Student: The target is a GntR family regulatory protein from Geodermatophilus ruber.

Target sequence: MSPPGEGFPGGVPRGTWRSRVKVSGLPGPVVVVAAQLSCFAADDDATDVAMPPVRLLAEAAQIPARVVRRALSALVAAGWVALDTGPGYPVARFCIPRHAGPSPARRRPTPGARR

Starting minibinder sequence: QKLSLAELRRMFKNMLKDKDKQAAIIRAMPPKIAKDFIEAYEKNGPEEAFMAAWIALQRADEEEEEQ

Predicted complex (target, then binder):
Amino acid sequence: MSPPGEGFPGGVPRGTWRSRVKVSGLPGPVVVVAAQLSCFAADDDATDVAMPPVRLLAEAAQIPARVVRRALSALVAAGWVALDTGPGYPVARFCIPRHAGPSPARRRPTPGARR
Amino acid sequence: QKLSLAELRRMFKNMLKDKDKQAAIIRAMPPKIAKDFIEAYEKNGPEEAFMAAWIALQRADEEEEEQ
Repeated sequence: MSPPGEGFPGGVPRGTWRSRVKVSGLPGPVVVVAAQLSCFAADDDATDVAMPPVRLLAEAAQIPARVVRRALSALVAAGWVALDTGPGYPVARFCIPRHAGPSPARRRPTPGARR
Repeated sequence: QKLSLAELRRMFKNMLKDKDKQAAIIRAMPPKIAKDFIEAYEKNGPEEAFMAAWIALQRADEEEEEQ
């Protein structure tokens, strides 16, 4: 039984998330910001990341801060990032929206093009 | 869900392995934060100093943006 559905509330591991973002169809600057955001996660198994300051993402990505803010909003609106902005430190959780890009296969590494 | 201090520290440990990210943090600091960073670096070491700077930058961005 493949477990992709199990990560729904806790997010998706960074490694998997990165691969899916690259084939998501999101605009190039959004993909760049997502990649840079993920670089701040603890490791490839992490399902979330402490939200970097916008100016830090802008420096890391070499993209103006206003573009970074728009990219982050787009990631949230499209369901790729879930933000927890409560009283603690903000955390971005890695999510894959339903029907985003290639389906997880299901199954047997044989059926259809998955990996 | 919100990060505990221990979880935040773990995330910073991996980030500090990346010198390009360290340089980006330093370049992002306004003068006031840079001054506090230098003091924290000397007193508490690089991990604590980068973590404190990150939190200060995040707070400054939030105050500027909304909230």

Tutor: All structures and outcomes here are computed predictions, not laboratory measurements.

Student: What happens with Lys2Arg and Gln58Phe in the binder?

Tutor: The pair is predicted to be beneficial, and both substitutions are kept. On helix 4, Phe58 retains glutamine's contacts with target Pro53 and Tyr89 and adds Pro90, all plausible partners for an aromatic ring. In the opening loop, Arg2 stays against target Pro87 and Gly88 but loses lysine's salt bridge to Asp84. Neither change can be credited alone.

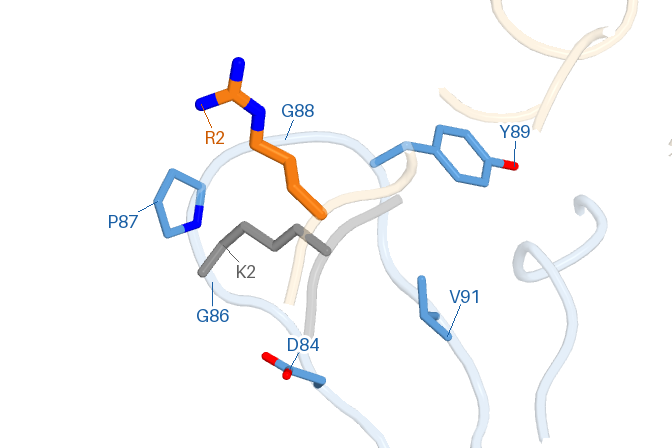
Lys2Arg is shown near target Asp84, Pro87 and Gly88, with the old side chain gray, the new one orange and target residues blue. Throughout, dashed lines are the polar contacts of just the one model drawn; a bond that most other predictions lack is treated as absent in the text.

Student: How about Gln1Val with Phe58Glu?

Tutor: This variant ranks worse than the best design so far. Val1 preserves the backbone hydrogen bond to target Asp84, whereas Glu58 keeps only target Pro53 and loses Tyr89 and Pro90. A charged group probably suits these rings poorly.

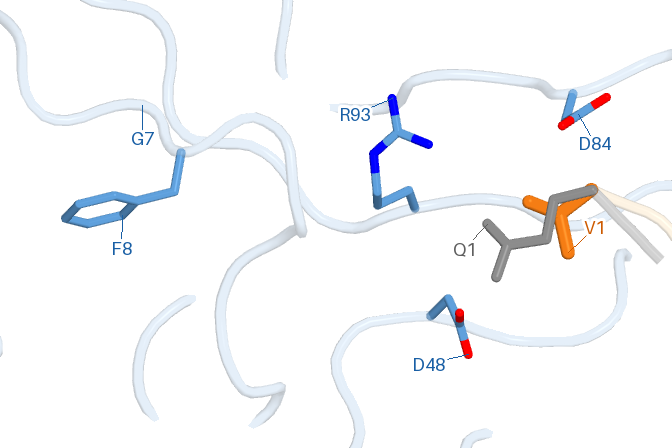
Gln1Val is shown with target Asp48, Asp84 and Arg93.

Student: And Leu57Tyr with Asp61Glu, both on helix 4?

Tutor: They are inferior by the score and are dropped. Beforehand, Leu57 rests against target Pro53 and Arg55, while Asp61 hydrogen bonds to the backbone of target Val54 and Arg55 and pairs with the arginine's charge. The variant cannot be placed reliably, so its contacts offer no explanation.

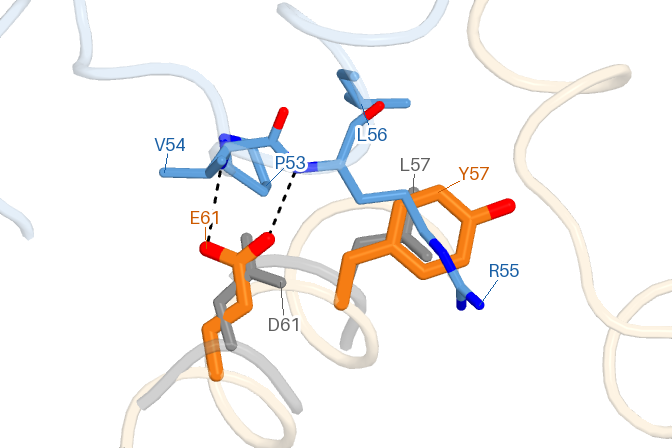
Leu57Tyr and Asp61Glu appear beside target Pro53, Val54, Arg55 and Leu56.

Student: What does Glu65Ser do?

Tutor: It is predicted to be neutral, and Glu65 stays. Near the end of helix 4, glutamate lies against target Arg69, which the shorter serine only grazes. That contact seems to contribute little.

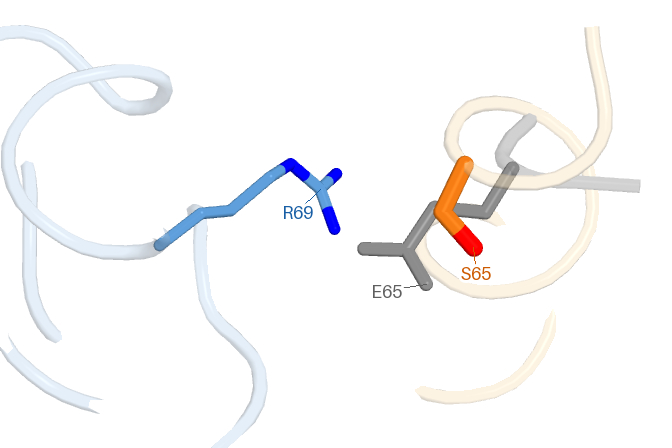
Glu65Ser is drawn with target Arg69.

Student: What about Ile25Thr, on helix 2?

Tutor: The modelled interaction gets weaker, so Ile25 remains. Isoleucine sits against target Leu56, which the smaller, more polar threonine hardly reaches. A new contact between binder Ala28 and target Arg55 apparently does not make up for the lost hydrophobic packing.

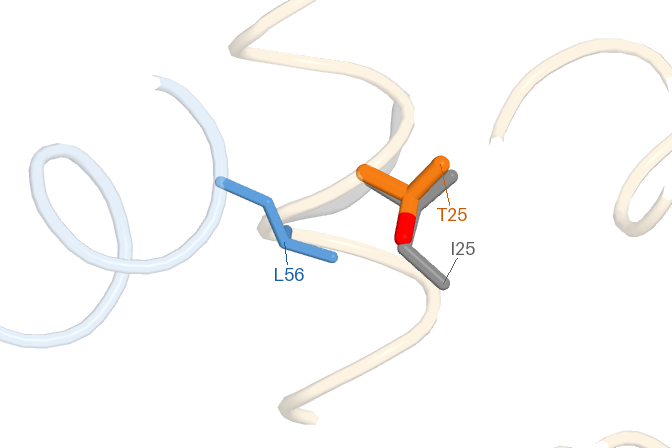
Ile25Thr is shown beside target Leu56.

Student: How does Leu8Pro fare?

Tutor: It ranks far worse and is discarded. Leu8 only brushes target Ala50, and the variant has no dependable modelled arrangement. Proline lacks a backbone amide hydrogen, so it may disrupt the binder's own helix 1.

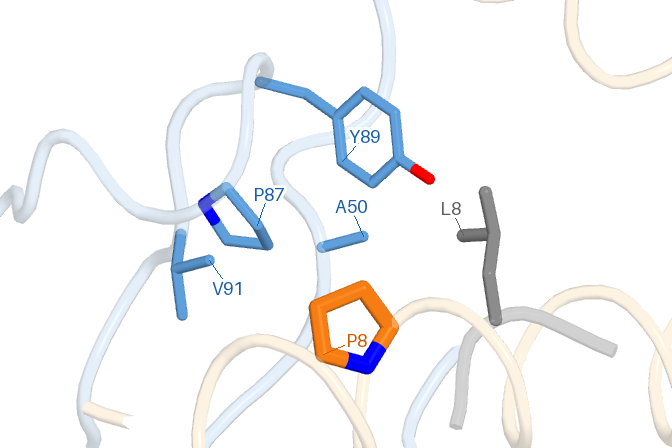
Leu8Pro appears with target Ala50, Pro87, Tyr89 and Val91.

Student: What comes of Lys21Leu plus Glu64Lys?

Tutor: The combination is predicted to be deleterious. On helix 2, Leu21 keeps lysine's contact with target Phe40 but loses Cys39. On helix 4, Lys64 gives up glutamate's salt bridge to target Arg55 and finds no lasting partner. Reversing a charge near arginine is a plausible cost, though either substitution could be responsible.

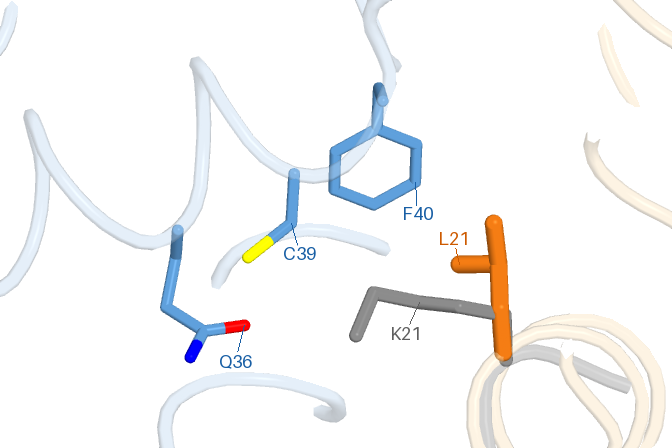
Lys21Leu is drawn with target Gln36, Cys39 and Phe40.

Student: And Asp61Lys together with Glu65Ala?

Tutor: That variant scores far below the best design so far, and its placement is uncertain. Lysine cannot accept the hydrogen bonds that Asp61 takes from the target backbone, and it may repel target Arg55. Alanine also removes the side chain that meets target Arg69, but the neutral serine result at binder position 65 makes Asp61Lys the likelier cause.

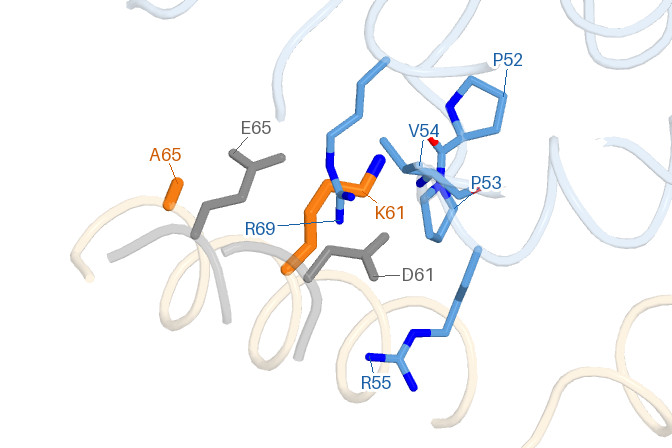
Asp61Lys and Glu65Ala are laid onto the earlier design's pose, near target Val54, Arg55 and Arg69.

Student: What is the effect of Gln1His?

Tutor: It is superior by the score and is carried forward. Gln1 touches target Asp84 and makes a backbone hydrogen bond to it, while His1 has no consistent partner in this model. Binder Arg2 also loses target Gly88, so the contacts do not explain the gain.

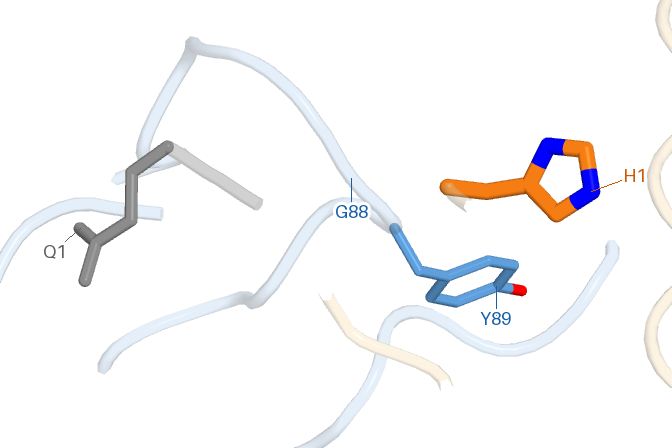
Gln1His is shown near target Gly88 and Tyr89, with the old binder laid onto the new pose.

Student: How do Leu3Met and Trp54Val do?

Tutor: The modelled interaction gets much weaker, and neither is kept. From helix 4, Trp54 spans target Phe40, Ala50, Pro52, Pro53, Leu56 and Tyr89, and hydrogen bonds to that tyrosine. Valine merely skims target Leu56. Binder Phe58 also trades target Pro52 for its former Pro90 contact, while Met3 in the opening loop meets target Ala50. Losing the broad indole ring probably dominates, although it is not tested alone.

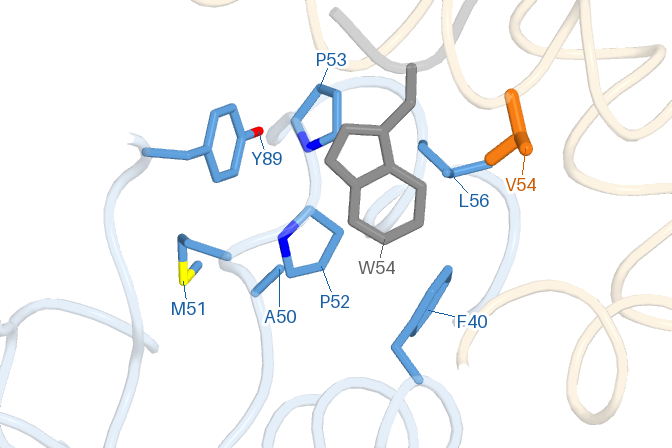
Trp54Val appears among target Phe40, Pro52, Pro53, Leu56 and Tyr89.

Student: What about Met15Leu with Phe58Gln?

Tutor: Together they rank worse and are set aside. Leu15 on helix 1 meets target Phe40 as methionine does, and Gln58 still reaches target Pro53, Tyr89 and Pro90. The unchanged partners leave the result unexplained, though a polar amide may fit those rings less well than phenylalanine.

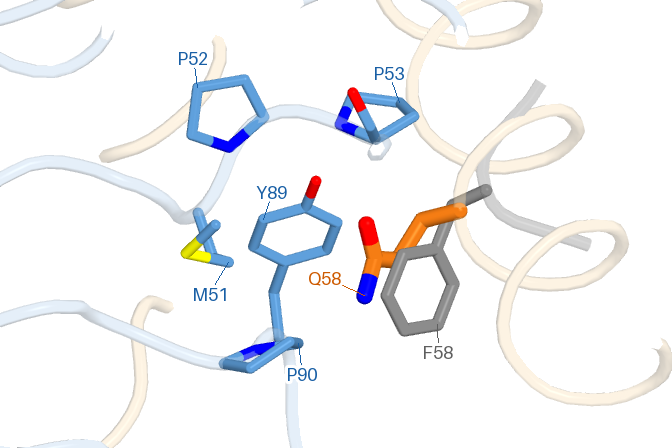
Phe58Gln is drawn with target Pro53, Tyr89 and Pro90.

Student: And Leu8Phe?

Tutor: It scores below the best design so far. Phe8 keeps leucine's contact with target Tyr89 and adds Ala50, and binder Leu5 now reaches that tyrosine too. However, binder Trp54 and Phe58 both lose target Tyr89, including the tryptophan's hydrogen bond. The bulkier ring seems to gain contacts for helix 1 at the expense of helix 4.

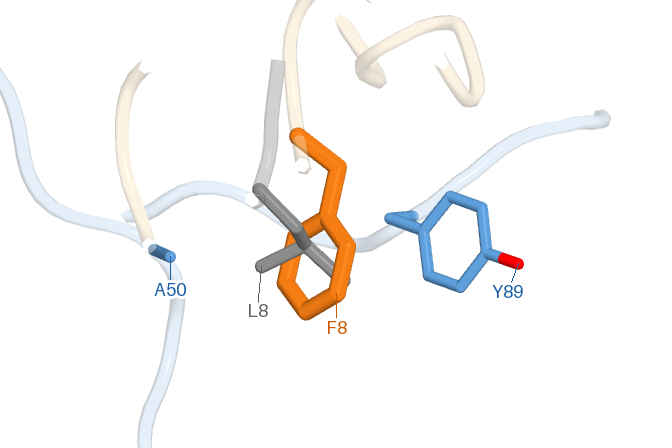
Leu8Phe is shown with target Ala50 and Tyr89.

Student: What does Asp61Glu do alone?

Tutor: It is predicted to be deleterious, so aspartate stays. Glu61 preserves the hydrogen bonds to the backbone of target Val54 and Arg55 but loses the salt bridge to Arg55. In this design, the extra methylene may position the same charge less favorably.

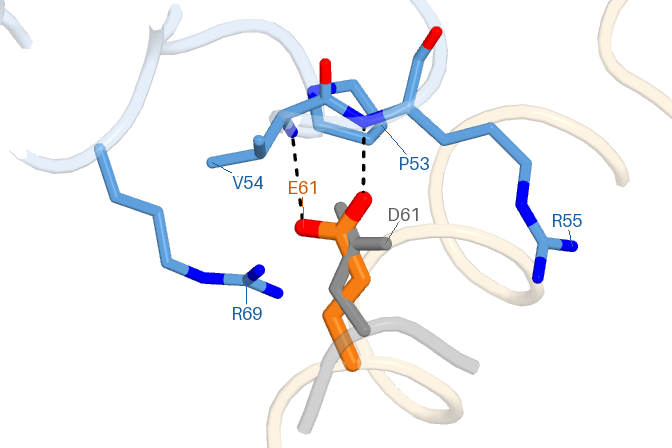
Asp61Glu appears with target Pro53, Val54, Arg55 and Arg69.

Student: How about Glu7Asp and Leu57Phe?

Tutor: This variant is far inferior by the score and is not kept. Its position on the target is unreliable. Glu7 on helix 1 has no persistent target contact to lose, whereas Leu57 meets target Pro53 and Arg55. Along with the earlier tyrosine variant, this suggests that rings fit poorly at binder position 57, though both come with a second substitution.

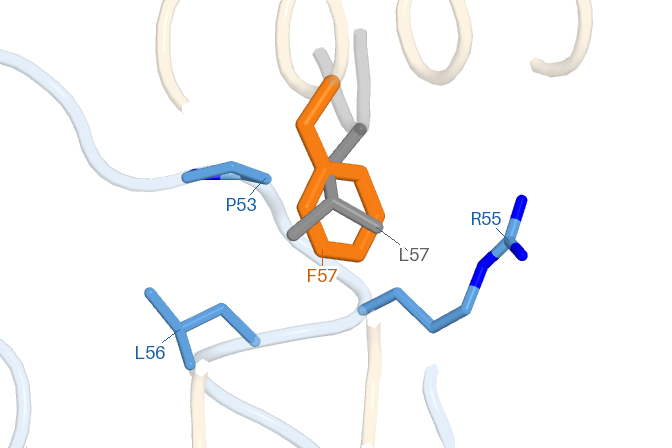
Leu57Phe is drawn beside target Pro53, Arg55 and Leu56.

Student: What happens with Asp61Ile?

Tutor: It ranks far worse than the best design so far. Isoleucine touches target Arg55, but the salt bridge and both hydrogen bonds to the target backbone disappear. Glutamate keeps those hydrogen bonds and costs less, which suggests they are a large part of what Asp61 provides.

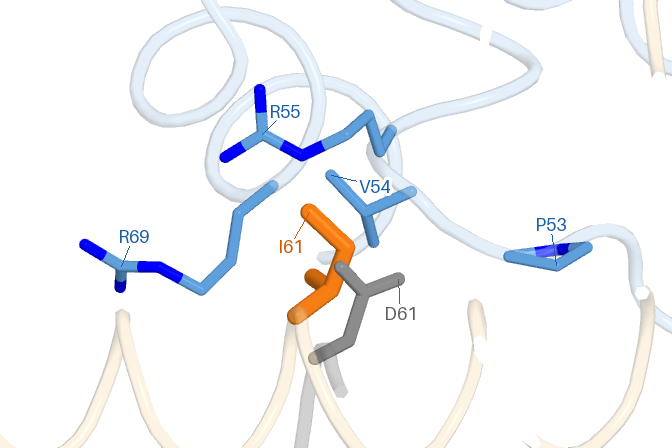
Asp61Ile is shown near target Pro53, Val54, Arg55 and Arg69.

Student: And Ala24Leu, on helix 2?

Tutor: The modelled interaction gets stronger, and Leu24 is adopted. Alanine scarcely reaches target Leu56, Glu59 and Ala60, while leucine settles against all three and adds Phe40. It probably fills a largely hydrophobic space that a methyl group leaves open. Elsewhere, binder Phe58 gains target Met51, and binder Asp61 adds packing against target Arg55.

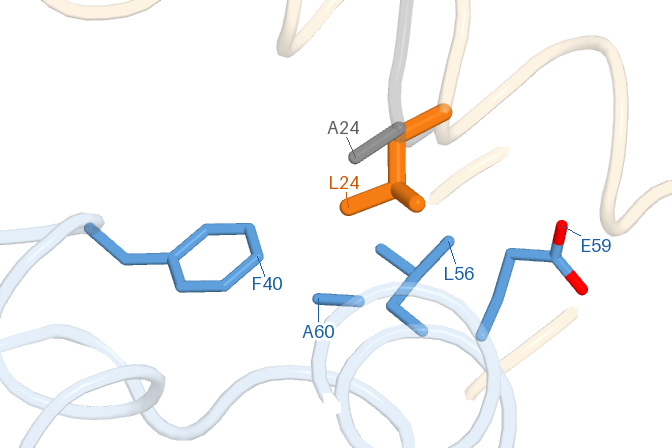
Ala24Leu appears among target Phe40, Leu56, Glu59 and Ala60.

Student: What about Leu8Glu with Phe58Leu?

Tutor: The pair scores about level with the best design so far, which stays unchanged. Glu8 still meets target Tyr89, and Leu58 holds target Pro53 and Tyr89 while losing Met51 and Pro90. New contacts may compensate, as binder Phe12 reaches target Tyr89 and binder Lys21 hydrogen bonds to the backbone of target Cys39. A nonaromatic hydrophobic residue thus seems tolerable at position 58, at least in this pairing.

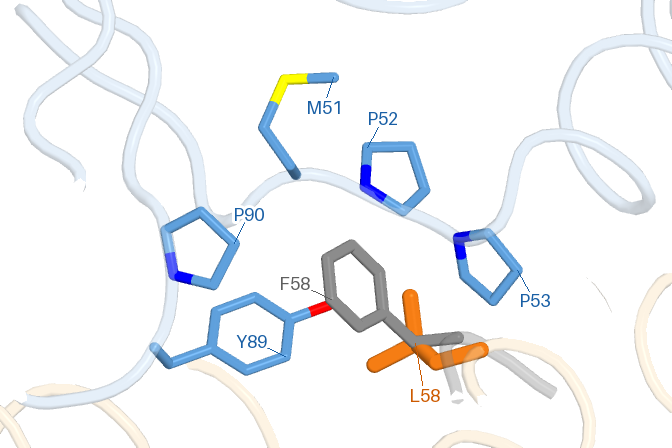
Phe58Leu is drawn with target Met51, Pro53, Tyr89 and Pro90.

Student: How does Asp61Glu fare now that the binder has Leu24?

Tutor: Here it is predicted to be neutral, and Asp61 is retained. Glutamate again keeps the hydrogen bonds to the target backbone and loses the salt bridge to target Arg55. New contacts from binder Lys21 to target Cys39 and binder Pro30 to target Arg55 may offset that. The cost of a substitution can evidently depend on the surrounding design.

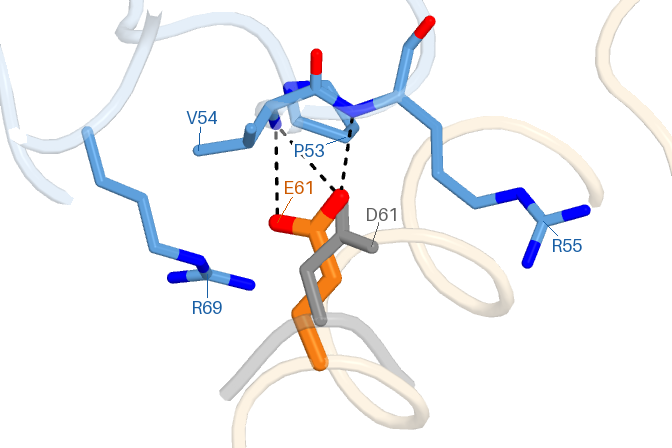
Asp61Glu is shown beside target Pro53, Val54, Arg55 and Arg69.

Student: What does Leu57Met do?

Tutor: It scores far above the best design so far and is kept. Met57 retains leucine's contacts with target Pro53 and Arg55 but not Leu56. Binder Lys21 gains a hydrogen bond to the backbone of target Cys39, and binder Pro30 meets target Arg55. Both additions also occur in the preceding neutral variant, so they do not explain so large a gain. Perhaps a flexible, unbranched chain fits here better than branched leucine or a rigid ring.

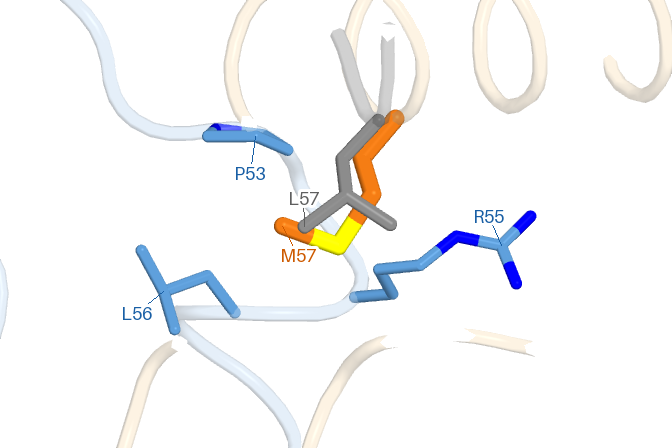
Leu57Met appears with target Pro53, Arg55 and Leu56.

Student: Which design is best overall?

Tutor: The one carrying Gln1His, Lys2Arg, Ala24Leu, Leu57Met and Gln58Phe. It ranks far better than the start, and its interface is predicted with confidence.

Final sequence: HRLSLAELRRMFKNMLKDKDKQALIIRAMPPKIAKDFIEAYEKNGPEEAFMAAWIAMFRADEEEEEQ

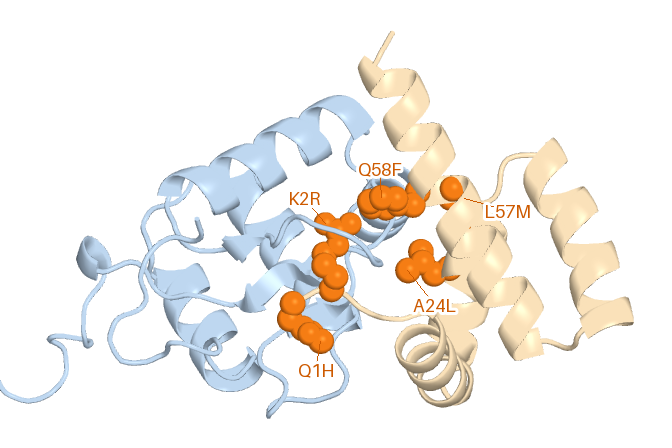
The whole final complex is shown with the target pale blue, the binder pale orange and side chains that differ from the start as orange spheres.

Student: So what does this target want from a binder?

Tutor: The predictions favor an interface centered on helix 4. Binder Trp54 supplies a broad ring against target Phe40, Pro52, Pro53, Leu56 and Tyr89. Beside it, they favor flexible methionine at 57 and a hydrophobic residue such as phenylalanine at 58. Position 61 does best with a carboxylate facing the backbone of target Val54 and Arg55, and aspartate is the safer choice. Binder Glu64 offers that arginine another negative charge, while position 65 tolerates serine.

On helix 2, the predictions favor hydrophobic Leu24 and Ile25 around target Leu56. The opening loop lies along the target's stretch from Asp84 to Val91, with binder His1 preferred for unclear reasons.

In the binder, they argue against lysine or isoleucine at 61, threonine at 25, and proline or phenylalanine at 8, although the lysine result comes from a paired substitution. Other paired substitutions suggest avoiding a small residue at 54, aromatic rings at 57, polar residues at 58 and a positive charge at 64.